Binder design against glycine cleavage system protein H from a Candidatus Bathyarchaeota archaeon

Target sequence: MVKIDEYDFPDDLYYTSDHLWIRVEDDKFRVGLDDFGAKAAGKILIVRFKPANSKIEAKKPFGTVESAKWVSGLTLPFTCTIIEVNEALKKKPSLINEDPYNQGWMIVVKPEDINAALKTLYHGESLASWAREDIKKRLKK

Starting minibinder: GSMEDLIKMMKEFRKALDGKDREEFIRQYKELKAQGLSEQDIYFELLHRFQDKFNEFYPEYRKRNQ

All structures and binding outcomes here are computed predictions, untested by experiment.

1. The starting design is the first template, and its helix 3 gets leucine in place of Phe44 and aspartate in place of Asn55. Phe44 rests against target Arg48, Lys50, Pro61, Gly63 and Thr64; Asn55 touches target Trp70 and hydrogen-bonds to the Val71 backbone. Predicted binding goes down sharply. No reliable pose emerges, perhaps because leucine covers less surface and aspartate cannot donate a hydrogen bond.

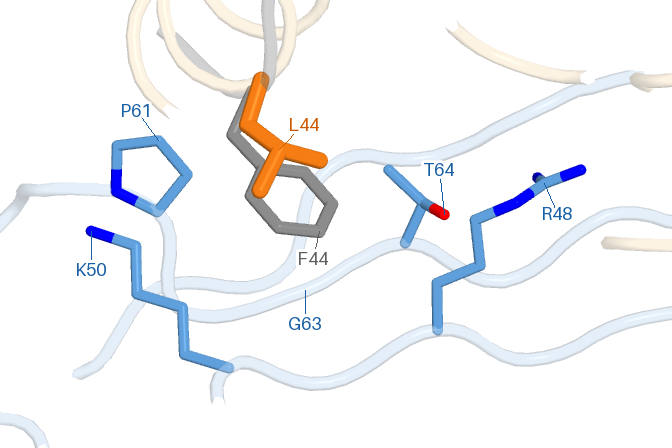
Leucine in place of Phe44 (old side chain gray, new orange), overlaid on the template's pose beside target Arg48, Lys50, Pro61, Gly63 and Thr64 (blue). Here and below, any dashes link polar atoms that lie close in one sampled model; the text goes by what most predictions agree on, which may be fewer bonds.

2. Helix 3 takes lysine in place of Gln40, which grazes target Lys50 and Pro51, and valine in place of Pro59, which grazes Ala68 and Lys69. Of template and mutant, the better predicted binder is the template. Lys40 makes no lasting contact, possibly repelled by Lys50. Val59 only brushes Lys69, and binder Arg62 leaves Ala68.

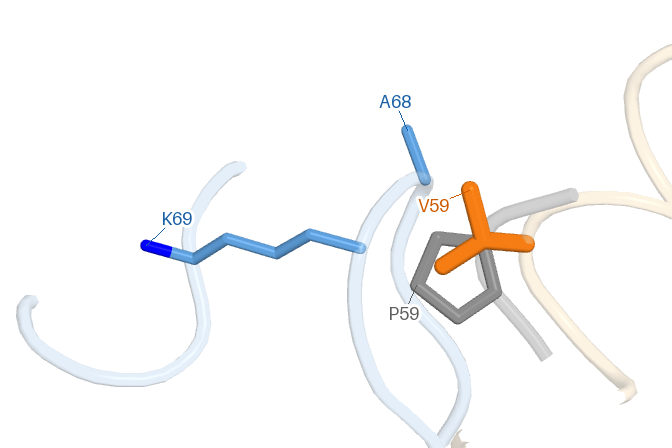
Valine in place of Pro59, near target Ala68 and Lys69.

3. The edits are tyrosine in place of Asp41, the helix 3 salt-bridge partner of target Lys50, and aspartate in place of the broadly packed Phe44. The predicted call is much worse. Docking becomes uncertain, plausibly because a charge pair disappears and a carboxylate lands on a patch suited to a ring.

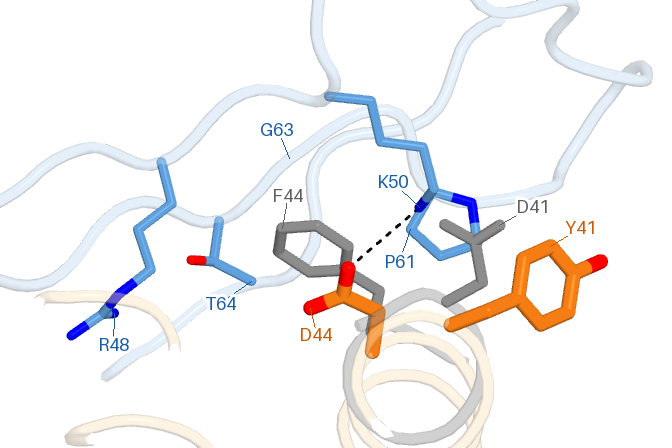
Aspartate in place of Phe44 and tyrosine in place of Asp41, with target Arg48, Lys50, Pro61, Gly63 and Thr64.

4. Helix 1 gets histidine in place of Leu6, which lies against target Arg48. Helix 3 gets glutamine in place of Glu45 and alanine in place of Arg49, both near target Lys60, and tryptophan in place of Arg62, which pairs with Glu66 and touches Ala68. Modelled binding goes down. His6 keeps Arg48, Gln45 meets Pro61, Ala49 is out of contact, and Trp62 covers Leu45 and Ala68. Losing the salt bridges to Lys60 and Glu66 may outweigh removing Arg49's like charge.

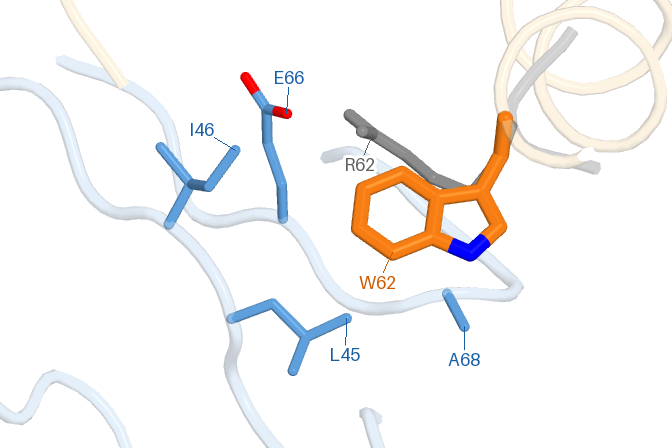
Tryptophan in place of Arg62, with target Leu45, Ile46, Glu66 and Ala68.

5. This mutant has glutamine in place of Met3 on helix 1, and on helix 3 leucine in place of Asp41, lysine in place of Glu45 and threonine in place of Phe54. The old residues respectively skim target Arg48, pair with Lys50, pair with Lys60 and touch Val71. The template is by far the better predicted binder. The mutant has no dependable pose, perhaps because both acids are gone and Lys45 would face another lysine.

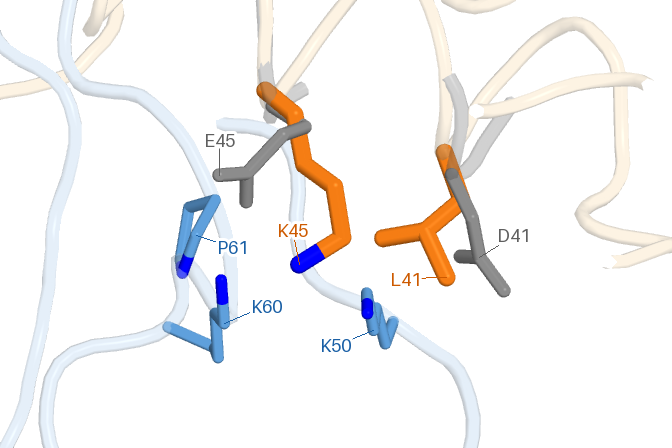
Lysine in place of Glu45 and leucine in place of Asp41, overlaid on the template's pose near target Lys50, Lys60 and Pro61.

6. Helix 2 takes asparagine in place of Gln28, off the interface, and helix 3 takes valine in place of Leu47, which touches target Thr64 and Val71. The predicted call is better, and this mutant becomes the template. Val47 keeps Thr64, binder Phe44 also reaches Phe49 and Phe62, and the binder's Gly1 backbone bonds to Arg48. The shorter valine may let the helix settle closer, though neither edit is tested alone.

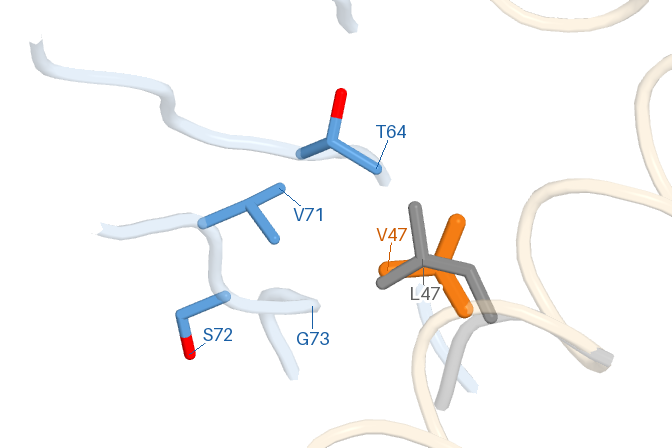
Valine in place of Leu47, with target Thr64, Val71, Ser72 and Gly73.

7. The edits are glutamate in place of Leu6, leucine in place of Phe44, valine in place of Asn55 and leucine in place of Arg62. The old residues respectively contact target Arg48, the patch around Pro61, the Val71 backbone and Glu66. Predicted binding falls steeply. No convincing complex forms; losing the ring and the polar anchors together is a likely cause.

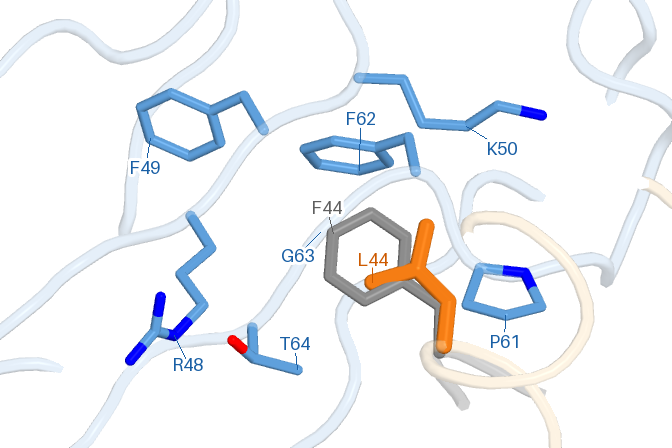
Leucine in place of Phe44, with target Arg48 through Lys50 and Pro61 through Thr64.

8. Next come tyrosine in place of Glu45, which pairs with target Lys60 and touches Pro61, and glutamine in place of Arg62, the partner of Glu66. Between the two designs, the prediction strongly favors the template. The mutant's placement is unresolved. Both salt bridges are removed, and tyrosine may be too bulky beside Pro61.

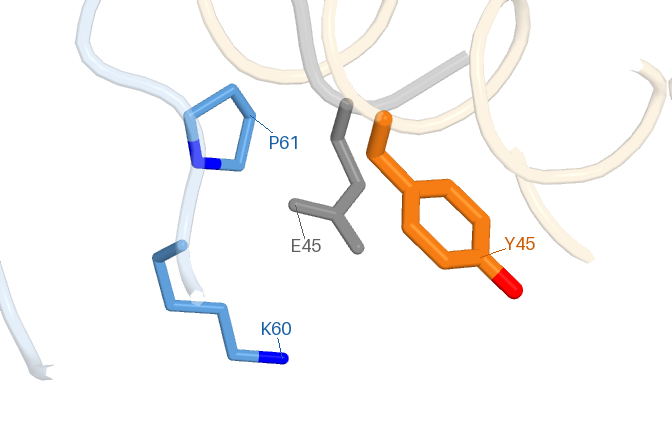
Tyrosine in place of Glu45, overlaid on the template's pose near target Lys60 and Pro61.

9. Helix 1 gets lysine in place of Asp5, which skims target Arg48. Helix 3 gets glutamate in place of Gln51, which hydrogen-bonds to Ser72 and the Gly73 backbone. The computed call is better, and both edits enter the template. The new residues keep the same contacts, while binder Gly1 loses its bond to Arg48. Glutamate may accept hydrogen bonds more strongly, but the contacts do not explain the gain.

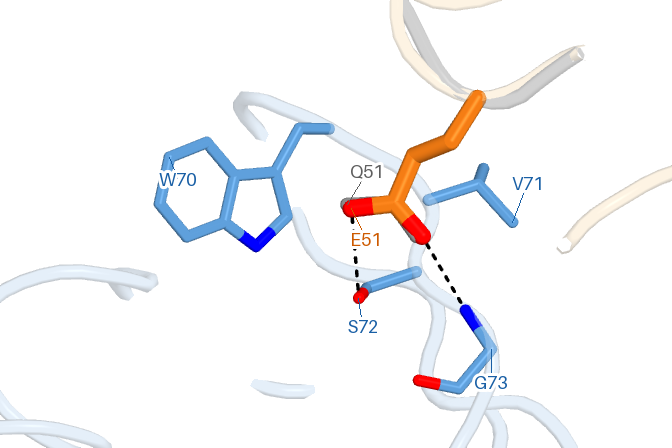
Glutamate in place of Gln51, with target Trp70 through Gly73.

10. This mutant carries alanine in place of Leu6, which rests on target Arg48, and lysine in place of Asn55, which touches Trp70 and bonds to the Val71 backbone. Predicted binding goes down. Both new residues only brush those partners, and binder Glu45 and Glu51 lose their links to Lys60 and Gly73. Alanine is probably too short, and lysine a poor substitute for the compact amide.

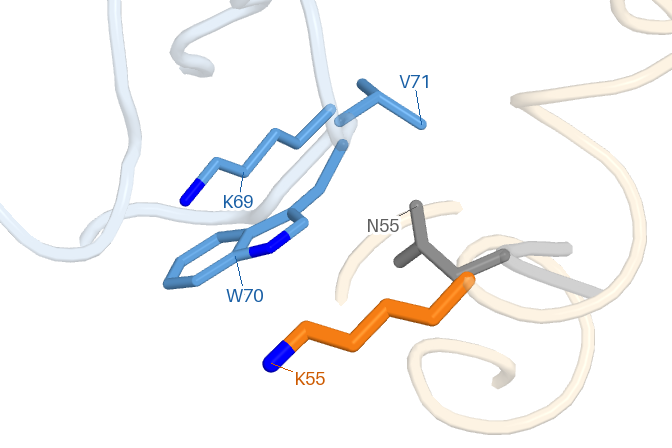
Lysine in place of Asn55, with target Lys69, Trp70 and Val71.

11. Away from the interface go serine in place of Lys11 on helix 1, and alanine in place of Glu23 and arginine in place of Lys33 on helix 2. With them comes leucine in place of Phe54, which touches target Val71. The better predicted binder is the mutant, which becomes the template. Leu54 keeps Val71, while binder Arg62 reaches Leu45 and regains its Glu66 salt bridge. The helix end may sit better, but no single edit can be credited.

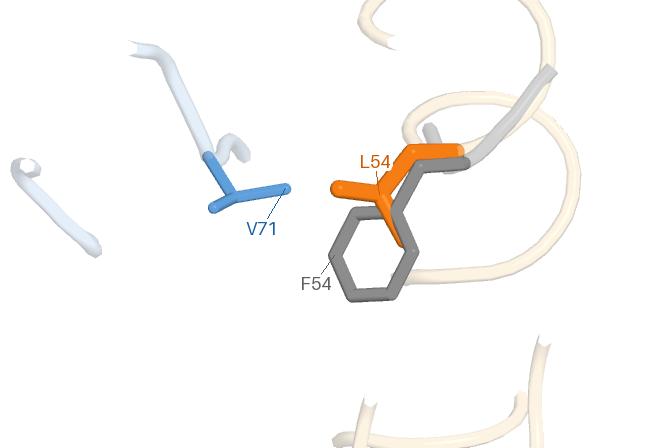
Leucine in place of Phe54, beside target Val71.

12. The edits are tyrosine in place of Leu6, glutamate in place of Asn55, serine in place of Tyr58 and methionine in place of Arg62. Leu6 meets target Arg48, Asn55 the Val71 backbone, and Arg62 Leu45, Glu66 and Ala68. Tyr58, late in helix 3, lies along Lys69, Trp70 and Val71 and hydrogen-bonds to Glu66 and the Ser67 backbone. The predicted call is far worse. No trustworthy pose remains, probably because this end of the helix loses much of its grip.

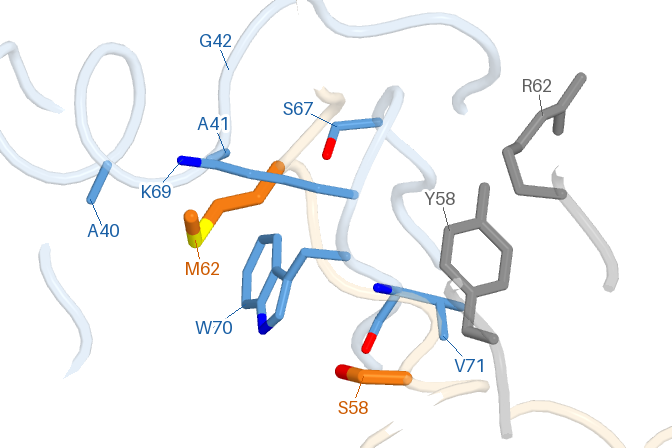
Serine in place of Tyr58 and methionine in place of Arg62, overlaid on the template's pose near target Ala40 through Gly42, Ser67 and Lys69 through Val71.

13. This mutant has arginine in place of Glu51, which bonds to target Ser72 and Gly73, and lysine in place of Tyr58, which spans the Glu66 to Val71 stretch. Modelled binding drops heavily. Arg51 holds no steady contact. Lys58 lies along the same stretch and pairs with Glu66, but the Ser67 bond and binder Arg62's salt bridge vanish. The new charge pair seemingly cannot repay those losses.

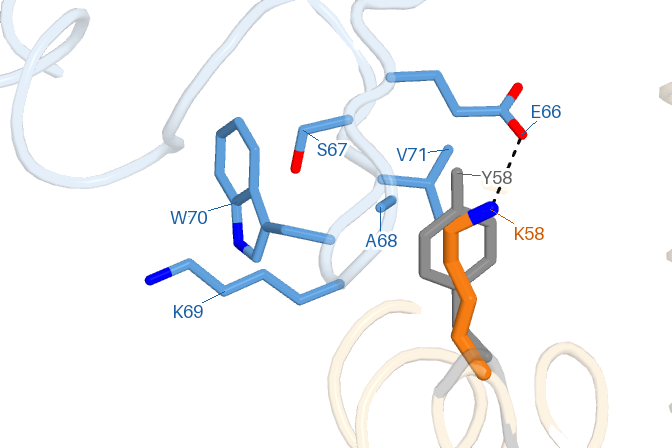
Lysine in place of Tyr58, with target Glu66 through Val71.

14. The edits are serine in place of Gln40, which skims target Phe49, Lys50 and Pro51, and histidine in place of Tyr58, the hydrogen-bond partner of Glu66 and Ser67. Of the two designs, the template is expected to bind better. Ser40 is out of contact. His58 keeps Glu66, Trp70 and Val71 but loses Ser67 and Lys69, suggesting that the smaller ring lacks reach.

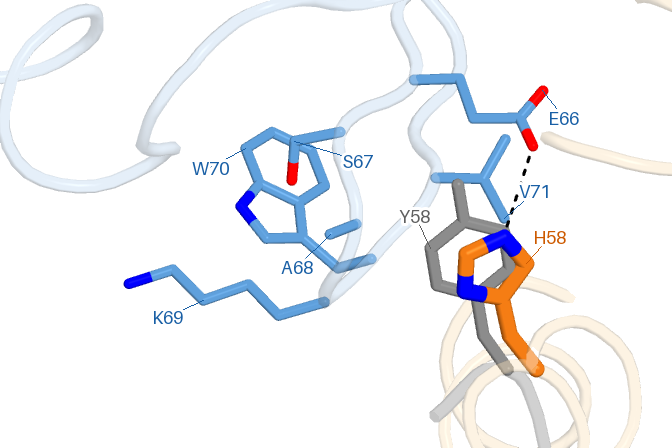
Histidine in place of Tyr58, with target Glu66 through Val71.

15. Here the edits are tyrosine in place of Glu51 and phenylalanine in place of Tyr58, whose originals hydrogen-bond to target Ser72 and Gly73 and to Glu66 and Ser67, respectively. The predicted call is much worse. The model cannot place the mutant reliably. Phenylalanine lacks the bonding hydroxyl and Tyr51 may crowd its site; either could be responsible.

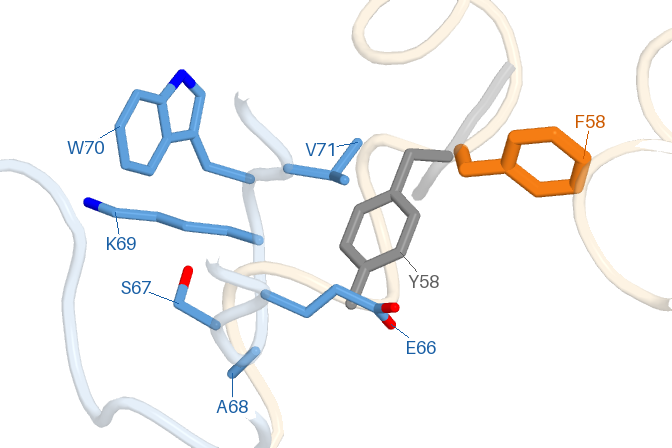
Phenylalanine in place of Tyr58, overlaid on the template's pose near target Glu66 through Val71.

16. This mutant carries leucine in place of Lys5, which grazes target Arg48, and glutamine in place of Arg62, which touches Leu45 and Ala68 and pairs with Glu66. Predicted binding stays about level, and the template is kept. Leu5 brushes Ile46 and Arg48, while Gln62 brushes Leu45, Ser67 and Ala68. The salt bridge looks dispensable unless Leu5 compensates, which points to Tyr45 as the likelier problem in mutant 8.

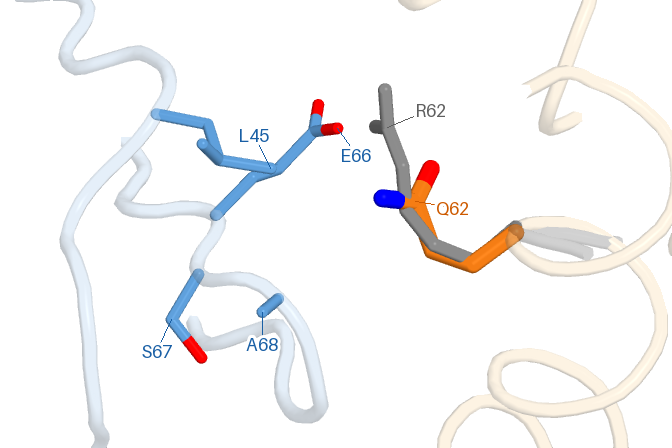
Glutamine in place of Arg62, with target Leu45, Glu66, Ser67 and Ala68.

17. The edits are arginine in place of Glu51, at target Ser72 and Gly73, and glutamine in place of Tyr58, along Glu66 to Val71. The better predicted binder is the template. Arg51 only skims Val71 and Ser72. Gln58 keeps the Ser67 bond and Val71 but loses Glu66, Lys69 and Trp70. Retaining that backbone bond may be why the decline is milder than in mutant 13.

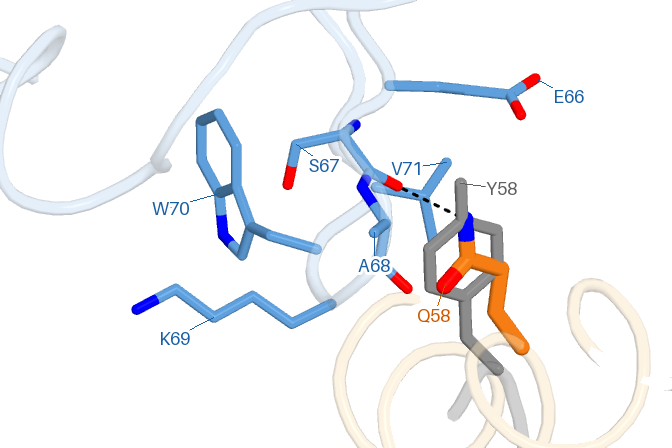
Glutamine in place of Tyr58, with target Glu66 through Val71.

18. This mutant has valine in place of Leu6, proline in place of Glu45, glutamate in place of Val47 and glutamate in place of Arg62. The old residues respectively meet target Arg48, Lys60 and Pro61, Thr64 and Ser72, and Glu66. The computed call is far worse. No credible pose is found. Proline could distort helix 3, Glu47 would bury a charge, and Glu62 would face another acid.

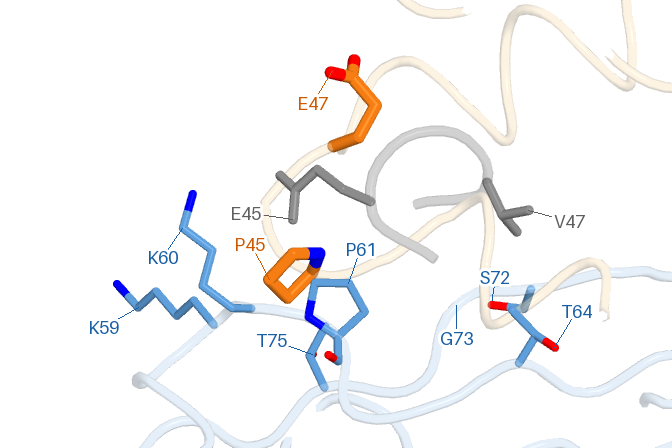
Proline in place of Glu45 and glutamate in place of Val47, overlaid on the template's pose near target Lys59 through Pro61, Thr64, Ser72, Gly73 and Thr75.

19. The edits are valine in place of Leu6, beside target Arg48, and aspartate in place of Phe44, which covers Arg48 through Lys50 and Pro61 through Thr64. Predicted binding goes down sharply. The pose is uncertain, as in every mutant lacking Phe44. Losing the ring is the likely cause, although that edit never appears alone.

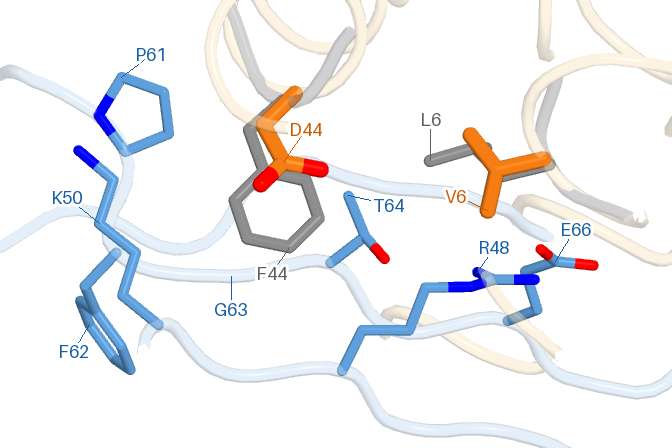
Aspartate in place of Phe44 and valine in place of Leu6, overlaid on the template's pose near target Arg48, Lys50, Pro61 through Thr64 and Glu66.

The best design is mutant 11, which also carries the edits of mutants 6 and 9. It has a confidently modelled interface and is predicted to bind far better than the starting design.

Final sequence: GSMEKLIKMMSEFRKALDGKDRAEFIRNYKELRAQGLSEQDIYFELVHRFEDKLNEFYPEYRKRNQ

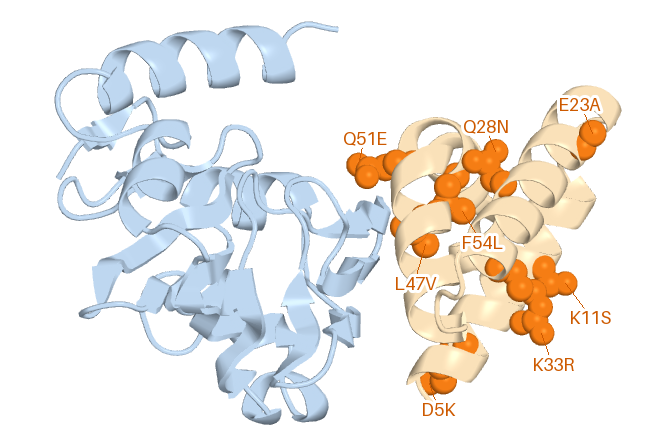
The final complex, with the target pale blue, the binder pale orange and side chains that differ from the start as orange spheres.

The predictions favor a helix laid across the target's strands and held by two aromatic residues. Binder Phe44 covers the patch around target Phe49 and Pro61 through Thr64, while Tyr58 combines packing along Lys69 to Val71 with hydrogen bonds to Glu66 and Ser67. Between them, the favored design has modest hydrophobic residues at 47 and 54, His48 against target Pro61 and Thr75, glutamate at 51 for Ser72 and Gly73, and asparagine at 55 for the Val71 backbone. Acids at 41 and 45 answer target Lys50 and Lys60, and Leu6 rests on Arg48. Arg62 suits target Glu66 but appears more negotiable.

Because edits always come in groups, the cautions are inferences. The predictions disfavor replacing either aromatic anchor or Asn55, removing the acids that face the target's lysines, putting arginine or tyrosine at 51, and introducing proline or buried charge in the middle of helix 3.